Interviewer: The target is a DUF2513 domain-containing protein from Pseudomonas.

Target sequence: MSASNIERFDQLAGRIFADLYEAFPLPKTLSDISHGEKGLDPVFNAEFFFVATVRWLASSGYVTHGKQDNRFVFEDCVLTAKGLEVLKATPDSLTESSIGSQLQDAAKSGLVDSVKTLVGKALAIGAAKGYTAAAAWISS

Starting minibinder: SKEEKIIRVLQEIEQAAEYFEEDKAKLEEELEEVLADGDATEADKARARQKLVNAYKYYDQLFEKKFKMLEKVINSN

This is the structural model for those sequences.
């Protein structure tokens, strides 16, 4: 059986965050071709799931993007202040690197479970910073 | 089943082809409009042409990905 949609989302979001964090503040063009899902094959309707993922990240305030001239390509993607702040957060250990740095390392190493865990932490931190945002995340 | 997966990939290829034709037609119309616009700059024209080129590049890569996916499904056990 293929991965669940939430697992697919966590993997994609992790890759997107890792790349945008590394490049910040330089914008990046994102598509399923460049930043799409990896791992278990085949992955059906991958380009549509990618678009849905980016649109959710944008509508939730983590990413901005420029003009979308192609239905599957997002030009000039960059982390928002909210996205950057969440990814710069350091876990409870003084010796731990930020979530964004750990996500970069996990994404480069191909450690799928670590990516899912780090994305979950980043989104939870975002929720904890705003009780209104937490309600929106639960309902989505 | 293997047969069900093959059918799904073929359906995705057909859908991608439909989207390519739709996007191509839209961008060709936009280019015609810019070329006919007496106020359009050479930069405006270049941008419209680049959009069409970018669409061809993206869909070429998308089709390649779909054909590789088909090959993988056919060769799976």
């Amino acid at each position: 059986m293929s991965a669940s949609n939430i697992e697919r989302f966590d993997q994609l979001a992790g890759r997107i965050f890792a790349d945008l964090y590394e490049a910040f503040p330089l914008p990046k063009t994102l598509s399923d071709i460049s930043h799409g899902e990896k791992g278990l094959d085949p992955v059906f309707n991958a380009e549509f799931f990618f678009v849905a993922t980016v649109r959710w990240l944008a509508s939730s305030g983590y990413v901005t993007h420029g003009k979308q001239d192609n239905r599957f390509v997002f030009e000039d993607c960059v982390l928002t202040a909210k996205g950057l702040e969440v990814l710069k957060a350091t876990p409870d250990s003084l010796t731990e690197s930020s979530i964004g740095s750990q996500l970069q390392d996990a994404a480069k190493s191909g450690l799928v479970d670590s990516v899912k865990t780090l994305v979950g932490k980043a989104l939870a931190i975002g929720a904890a910073k705003g009780y209104t945002a937490a309600a929106a995340w639960i309902s989505s | 089943s293997k047969e069900e997966k093959i059918i799904r990939v073929l359906q995705e290829i057909e859908q991608a082809a439909e989207y390519f034709e739709e996007d191509k037609a839209k961008l060709e119309e936009e280019l015609e409009e810019v070329l006919a616009d007496g106020d359009a700059t050479e930069a405006d024209k270049a941008r419209a042409r680049q959009k069409l080129v970018n669409a061809y590049k993206y869909y070429d890569q998308l089709f390649e990905k779909k054909f590789k996916m088909l090959e993988k499904v056919i060769n799976s056990n």

Every structure and binding verdict here comes from computation rather than measurement.

Would you expect the binder substitutions Gln15→Leu and Lys66→Arg to destabilise the complex?

Designer: Yes, it is likely destabilised. Gln15 rests against target Phe48, and Lys66 forms a salt bridge with target Glu47. The mutant cannot be placed reliably, so its contacts offer no explanation. The starting design remains the template, the best so far.

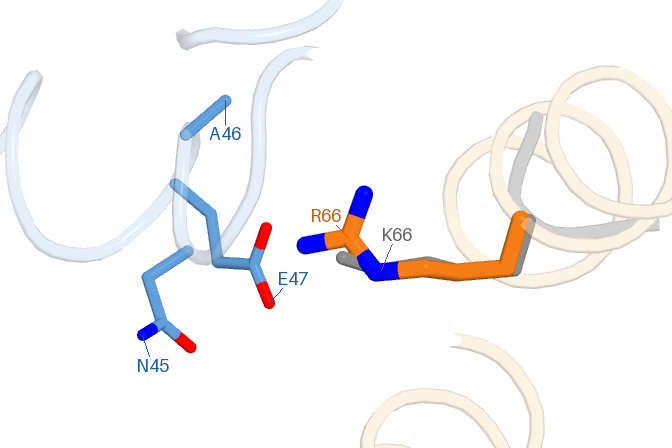
Lys66→Arg overlaid on the template's pose, with the old side chain gray, the new one orange, and target Asn45, Ala46 and Glu47 blue. Each close-up shows one of several predicted models, with close polar atoms joined by dashes; the text counts only contacts that most of the models share.

Interviewer: Tyr58→Arg with Gln61→Met: keep or toss?

Designer: Toss; predicted binding worsens. Tyr58 lies against target Ile33, Asn70, Phe72 and Val73. In a different pose, arginine keeps only Phe72 of these and pairs with target Asp32, while Met61 just grazes Ile33, which Gln61 leans on. The new charge pair probably cannot repay the lost packing.

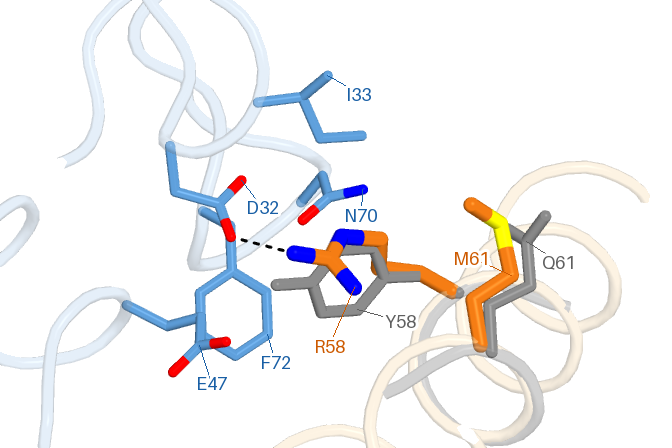
Tyr58→Arg and Gln61→Met near target Asp32, Ile33 and Phe72, with the template overlaid on the new pose.

Interviewer: Are Glu12→Val and Asp23→Glu tolerated without loss of affinity?

Designer: No, predicted affinity drops. Glu12 touches target Phe44 and Asn45 and hydrogen-bonds to the latter's backbone, while Asp23 pairs with target Arg71. Valine's side chain cannot make that hydrogen bond, which may matter, but the mutant's pose is uncertain.

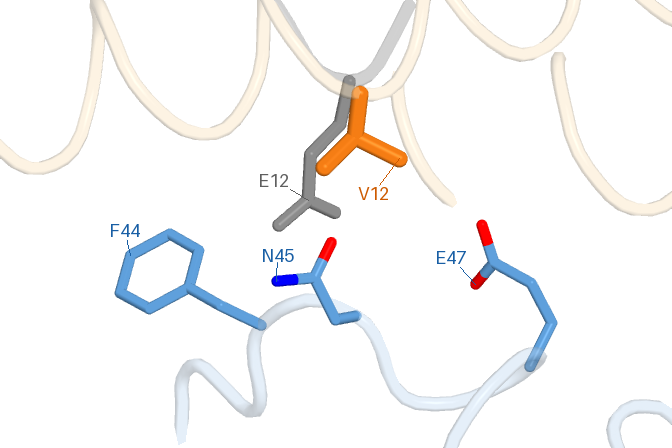
Glu12→Val overlaid on the template's pose, near target Phe44, Asn45 and Glu47.

Interviewer: Tell me whether Tyr19→Phe with Gln61→Glu binds better or worse than the template.

Designer: Neither; modelled binding looks about equal, and the template stays. Either ring at 19 meets target Phe48, Arg71 and Phe72, suggesting the hydroxyl is dispensable. Glu61 retains the contact with target Ile33. Binder Arg47 gains a salt bridge to target Asp69 but also approaches the target's positive Lys67.

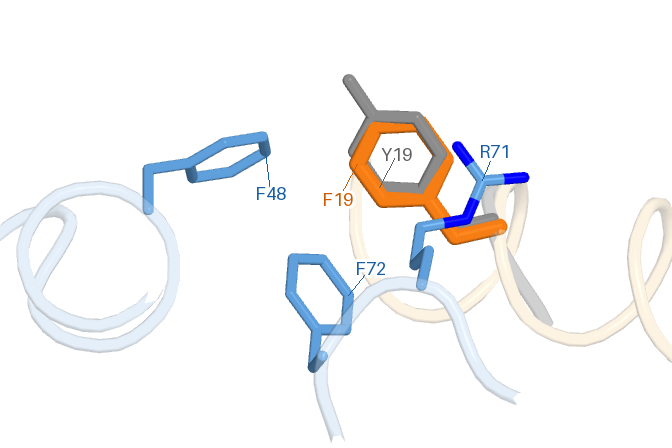
Tyr19→Phe beside target Phe48, Arg71 and Phe72.

Interviewer: Is binding lost with Lys5→Arg and Lys72→Arg?

Designer: No, it is predicted to be roughly preserved. Position 5 still rests on target Phe44. As the pose shifts, position 72 trades a salt bridge with target Asp41 for a hydrogen bond to the backbone of target Leu40, perhaps an even exchange. The template is unchanged.

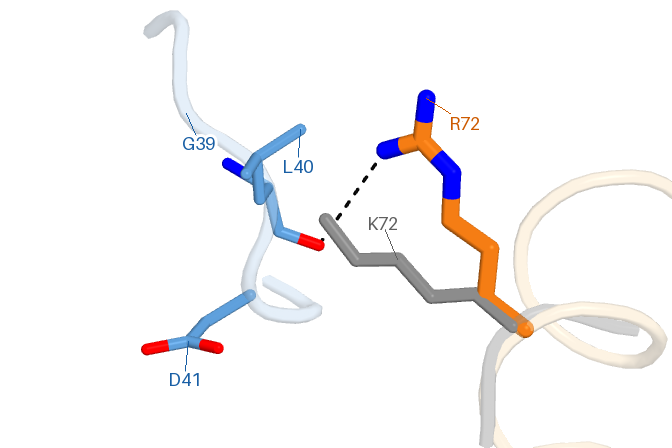
Lys72→Arg beside target Gly39, Leu40 and Asp41.

Interviewer: Would you expect Glu22→Arg and Tyr59→His to destabilise the complex?

Designer: Yes, it is likely destabilised severely. Glu22 pairs with target Arg71, and Tyr59 lies against target Phe72. Reversing the charge could repel Arg71, and histidine offers a smaller ring, but no dependable pose emerges to support either idea.

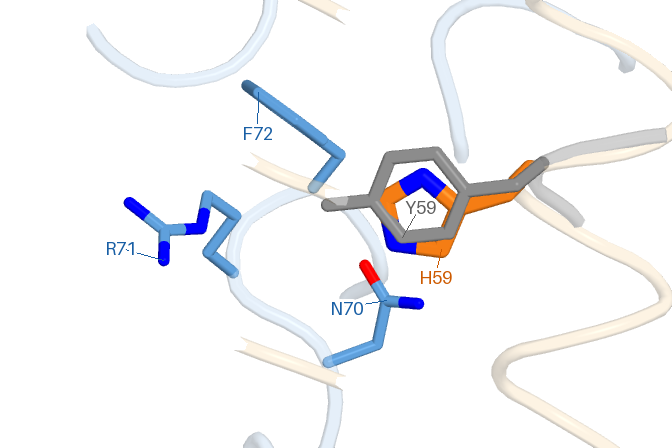
Tyr59→His overlaid on the template's pose, near target Asn70, Arg71 and Phe72.

Interviewer: Arg8→Gln with Tyr56→Lys: keep or toss?

Designer: Keep; predicted binding improves, and this mutant becomes the template. Position 8 touches target Phe44 before and after, and neither residue at 56 holds a steady target contact. The contacts leave the gain unexplained.

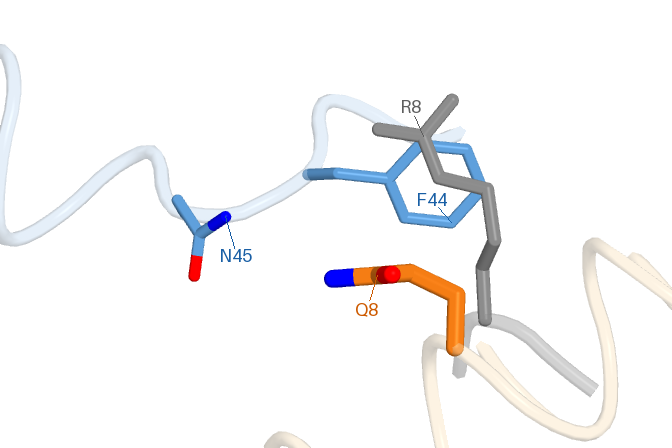
Arg8→Gln beside target Phe44 and Asn45.

Interviewer: Are Val9→Leu and Lys66→Tyr tolerated without loss of affinity?

Designer: No, computed affinity falls sharply. Leucine, like valine, meets target Phe44. Tyr66 touches and hydrogen-bonds to target Glu47, but lysine's salt bridge is gone. Losing that charge may be costly, as may the added bulk at either position.

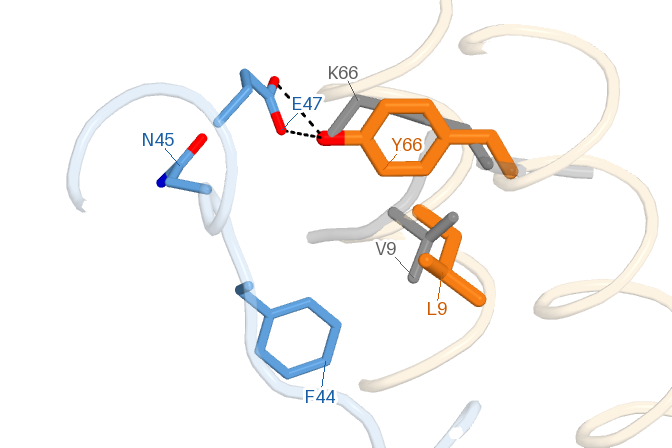
Lys66→Tyr and Val9→Leu with target Phe44, Asn45 and Glu47.

Interviewer: Does Asn54→Asp with Lys65→Arg bind better or worse than the template?

Designer: Worse, by prediction. Asn54 only brushes target Glu75, and aspartate puts a like charge beside it. Arg65 keeps lysine's salt bridge to target Asp32 and also reaches target Glu47. Repulsion at 54 is plausible, but the arginine could contribute too.

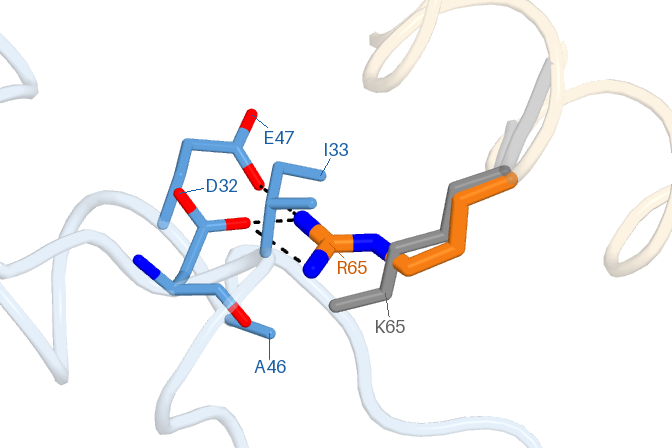
Lys65→Arg beside target Asp32, Ile33 and Glu47.

Interviewer: Is binding lost with Asp23→Phe and Tyr59→Met?

Designer: Yes, modelled binding declines steeply. Phe23 settles against target Asp69 and Asn70, giving up the salt bridge to target Arg71, and binder Glu22 loses its own. Met59 lacks tyrosine's contact with target Phe72, and binder Tyr19 leaves target Phe48. Both charge pairing and aromatic packing seem to suffer.

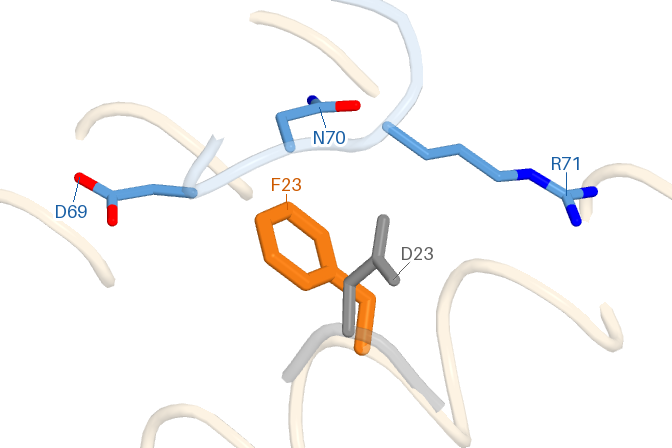
Asp23→Phe beside target Asp69, Asn70 and Arg71.

Interviewer: Would you expect Tyr19→Gly and Glu30→Gln to destabilise the complex?

Designer: Yes, the predicted destabilisation is large. Glycine removes the ring that meets target Phe48, Arg71 and Phe72, and it tends to weaken helices. That probably outweighs any relief from neutralising Glu30 near target Asp69, though the mutant has no trustworthy pose.

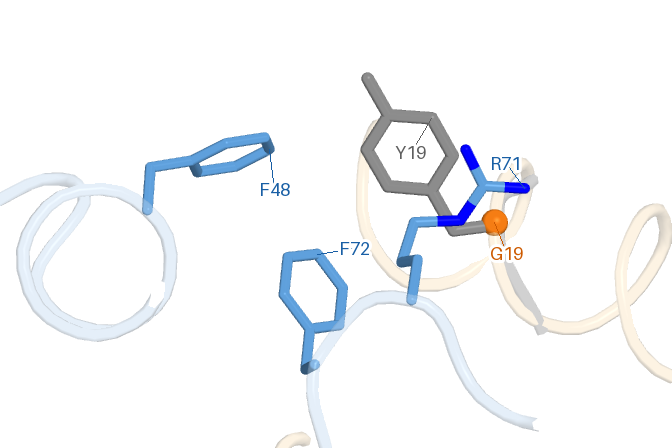
Tyr19→Gly overlaid on the template's pose, near target Phe48, Arg71 and Phe72.

Interviewer: Lys5→Gly with Glu12→Gln: keep or toss?

Designer: Toss; binding is expected to worsen. Gln12 hydrogen-bonds to the target backbone at Pro42 instead of Asn45, and Gly5 scarcely reaches Pro42. Binder positions 5, 8, 9 and 12 all lose touch with target Phe44, and uncovering that ring may explain the decline.

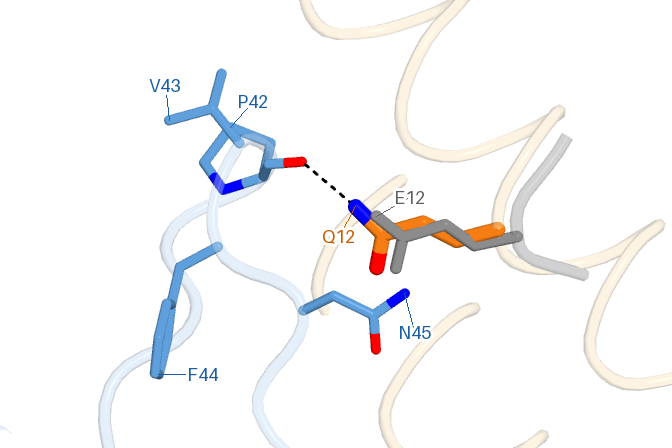
Glu12→Gln beside target Pro42, Phe44 and Asn45.

Interviewer: Are Glu22→Tyr and Lys66→His tolerated without loss of affinity?

Designer: No, predicted affinity decreases. Tyr22 merely skims target Arg71, and His66 hydrogen-bonds to target Glu47, where both original residues form salt bridges. These target charges appear to prefer fully charged partners.

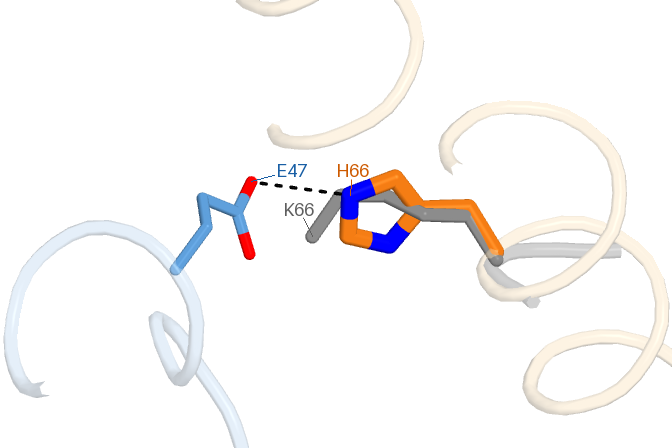
Lys66→His beside target Glu47.

Interviewer: Tell me whether Gln8→Thr with Gln61→Phe binds better or worse than the template.

Designer: Worse, as modelled. Thr8 still meets target Phe44. Phe61 keeps the contact with target Ile33 and adds target Asp32. A nonpolar ring beside a carboxylate may be unfavourable, and threonine suits helices less well than glutamine, but neither cause is isolated.

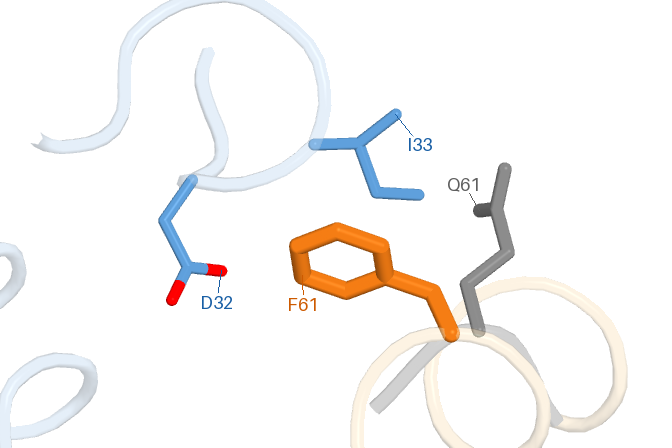
Gln61→Phe beside target Asp32 and Ile33.

Interviewer: Is binding lost with Glu14→Arg and Lys65→Arg?

Designer: Yes, predicted binding declines. Position 14 has no lasting target contact either way. Arg65 again bridges target Asp32 and Glu47, now also bonding to Asp32's backbone, and the pose shifts. Both mutants carrying Arg65 fare worse, hinting that lysine fits better despite arginine's extra contacts.

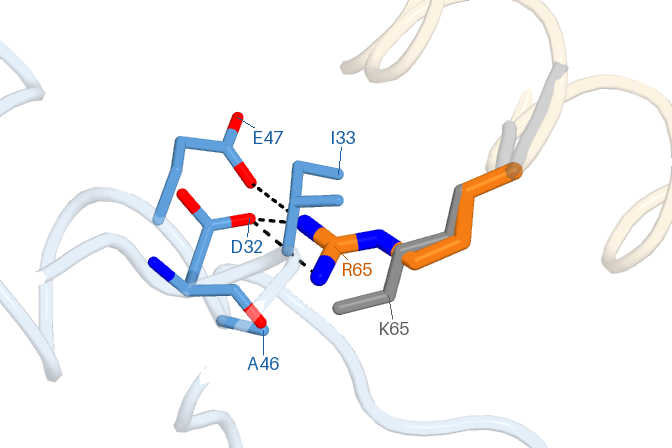
Lys65→Arg with target Asp32, Ile33, Ala46 and Glu47.

Interviewer: Would you expect Glu14→Arg and Ala55→Asn to destabilise the complex?

Designer: No, it is likely stabilised, and both substitutions enter the template. Ala55 hardly reaches target Asn70, whereas asparagine's longer, polar side chain hydrogen-bonds to it. Binder Leu27 now meets target Asp69, and binder Glu30 pairs with target Lys67. Arg14 still lacks a steady partner, so Asn55 seems the likelier contributor, though it never appears alone.

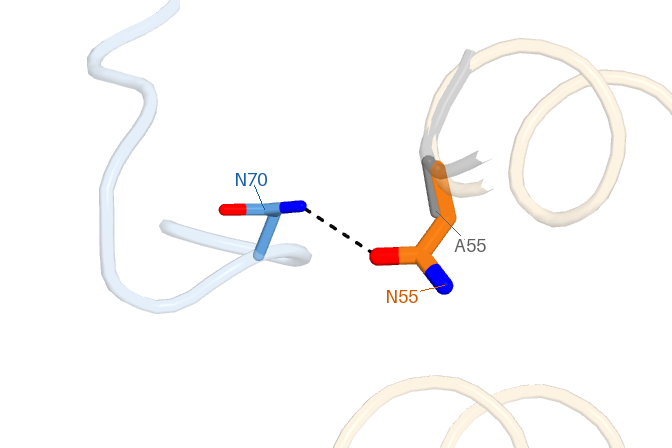
Ala55→Asn beside target Asn70.

Interviewer: Which design comes out best overall?

Designer: The one carrying Arg8→Gln, Glu14→Arg, Ala55→Asn and Tyr56→Lys, which is predicted to bind far better than the start, with a confidently modelled interface.

Its sequence: SKEEKIIQVLQEIRQAAEYFEEDKAKLEEELEEVLADGDATEADKARARQKLVNNKKYYDQLFEKKFKMLEKVINSN

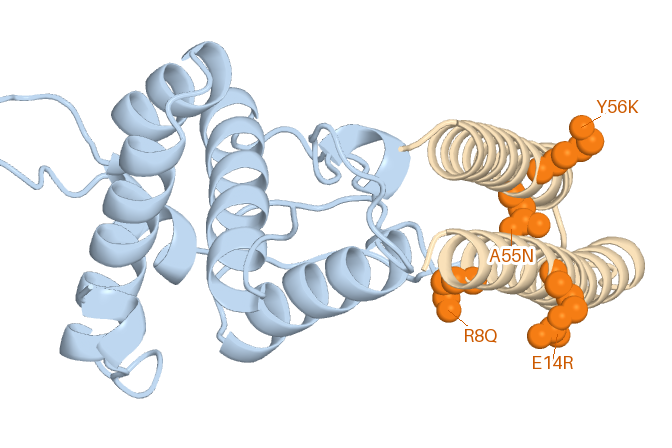
The final complex, with the target pale blue, the binder pale orange, and side chains that differ from the start as orange spheres.

Interviewer: What does this target want from a binder?

Designer: The predictions favour aromatic rings at binder positions 19, 58 and 59 around target Phe72, with tyrosine or phenylalanine at 19. They favour covering target Phe44 with Lys5, Gln8, Val9 and Glu12. Matching charges complete the interface: Glu22 and Asp23 for target Arg71, Lys65 for target Asp32, and Lys66 for target Glu47. Asn55 offers target Asn70 a hydrogen bond, and arginine appears acceptable at 5 and 72.

They disfavour removing those rings, breaking those charge pairs, putting glycine in the contacting helix, or placing an acid beside target Glu75. Even mutants with arginine at 65 or 66 fare worse. Because the substitutions come in pairs, each preference for a single position remains an inference.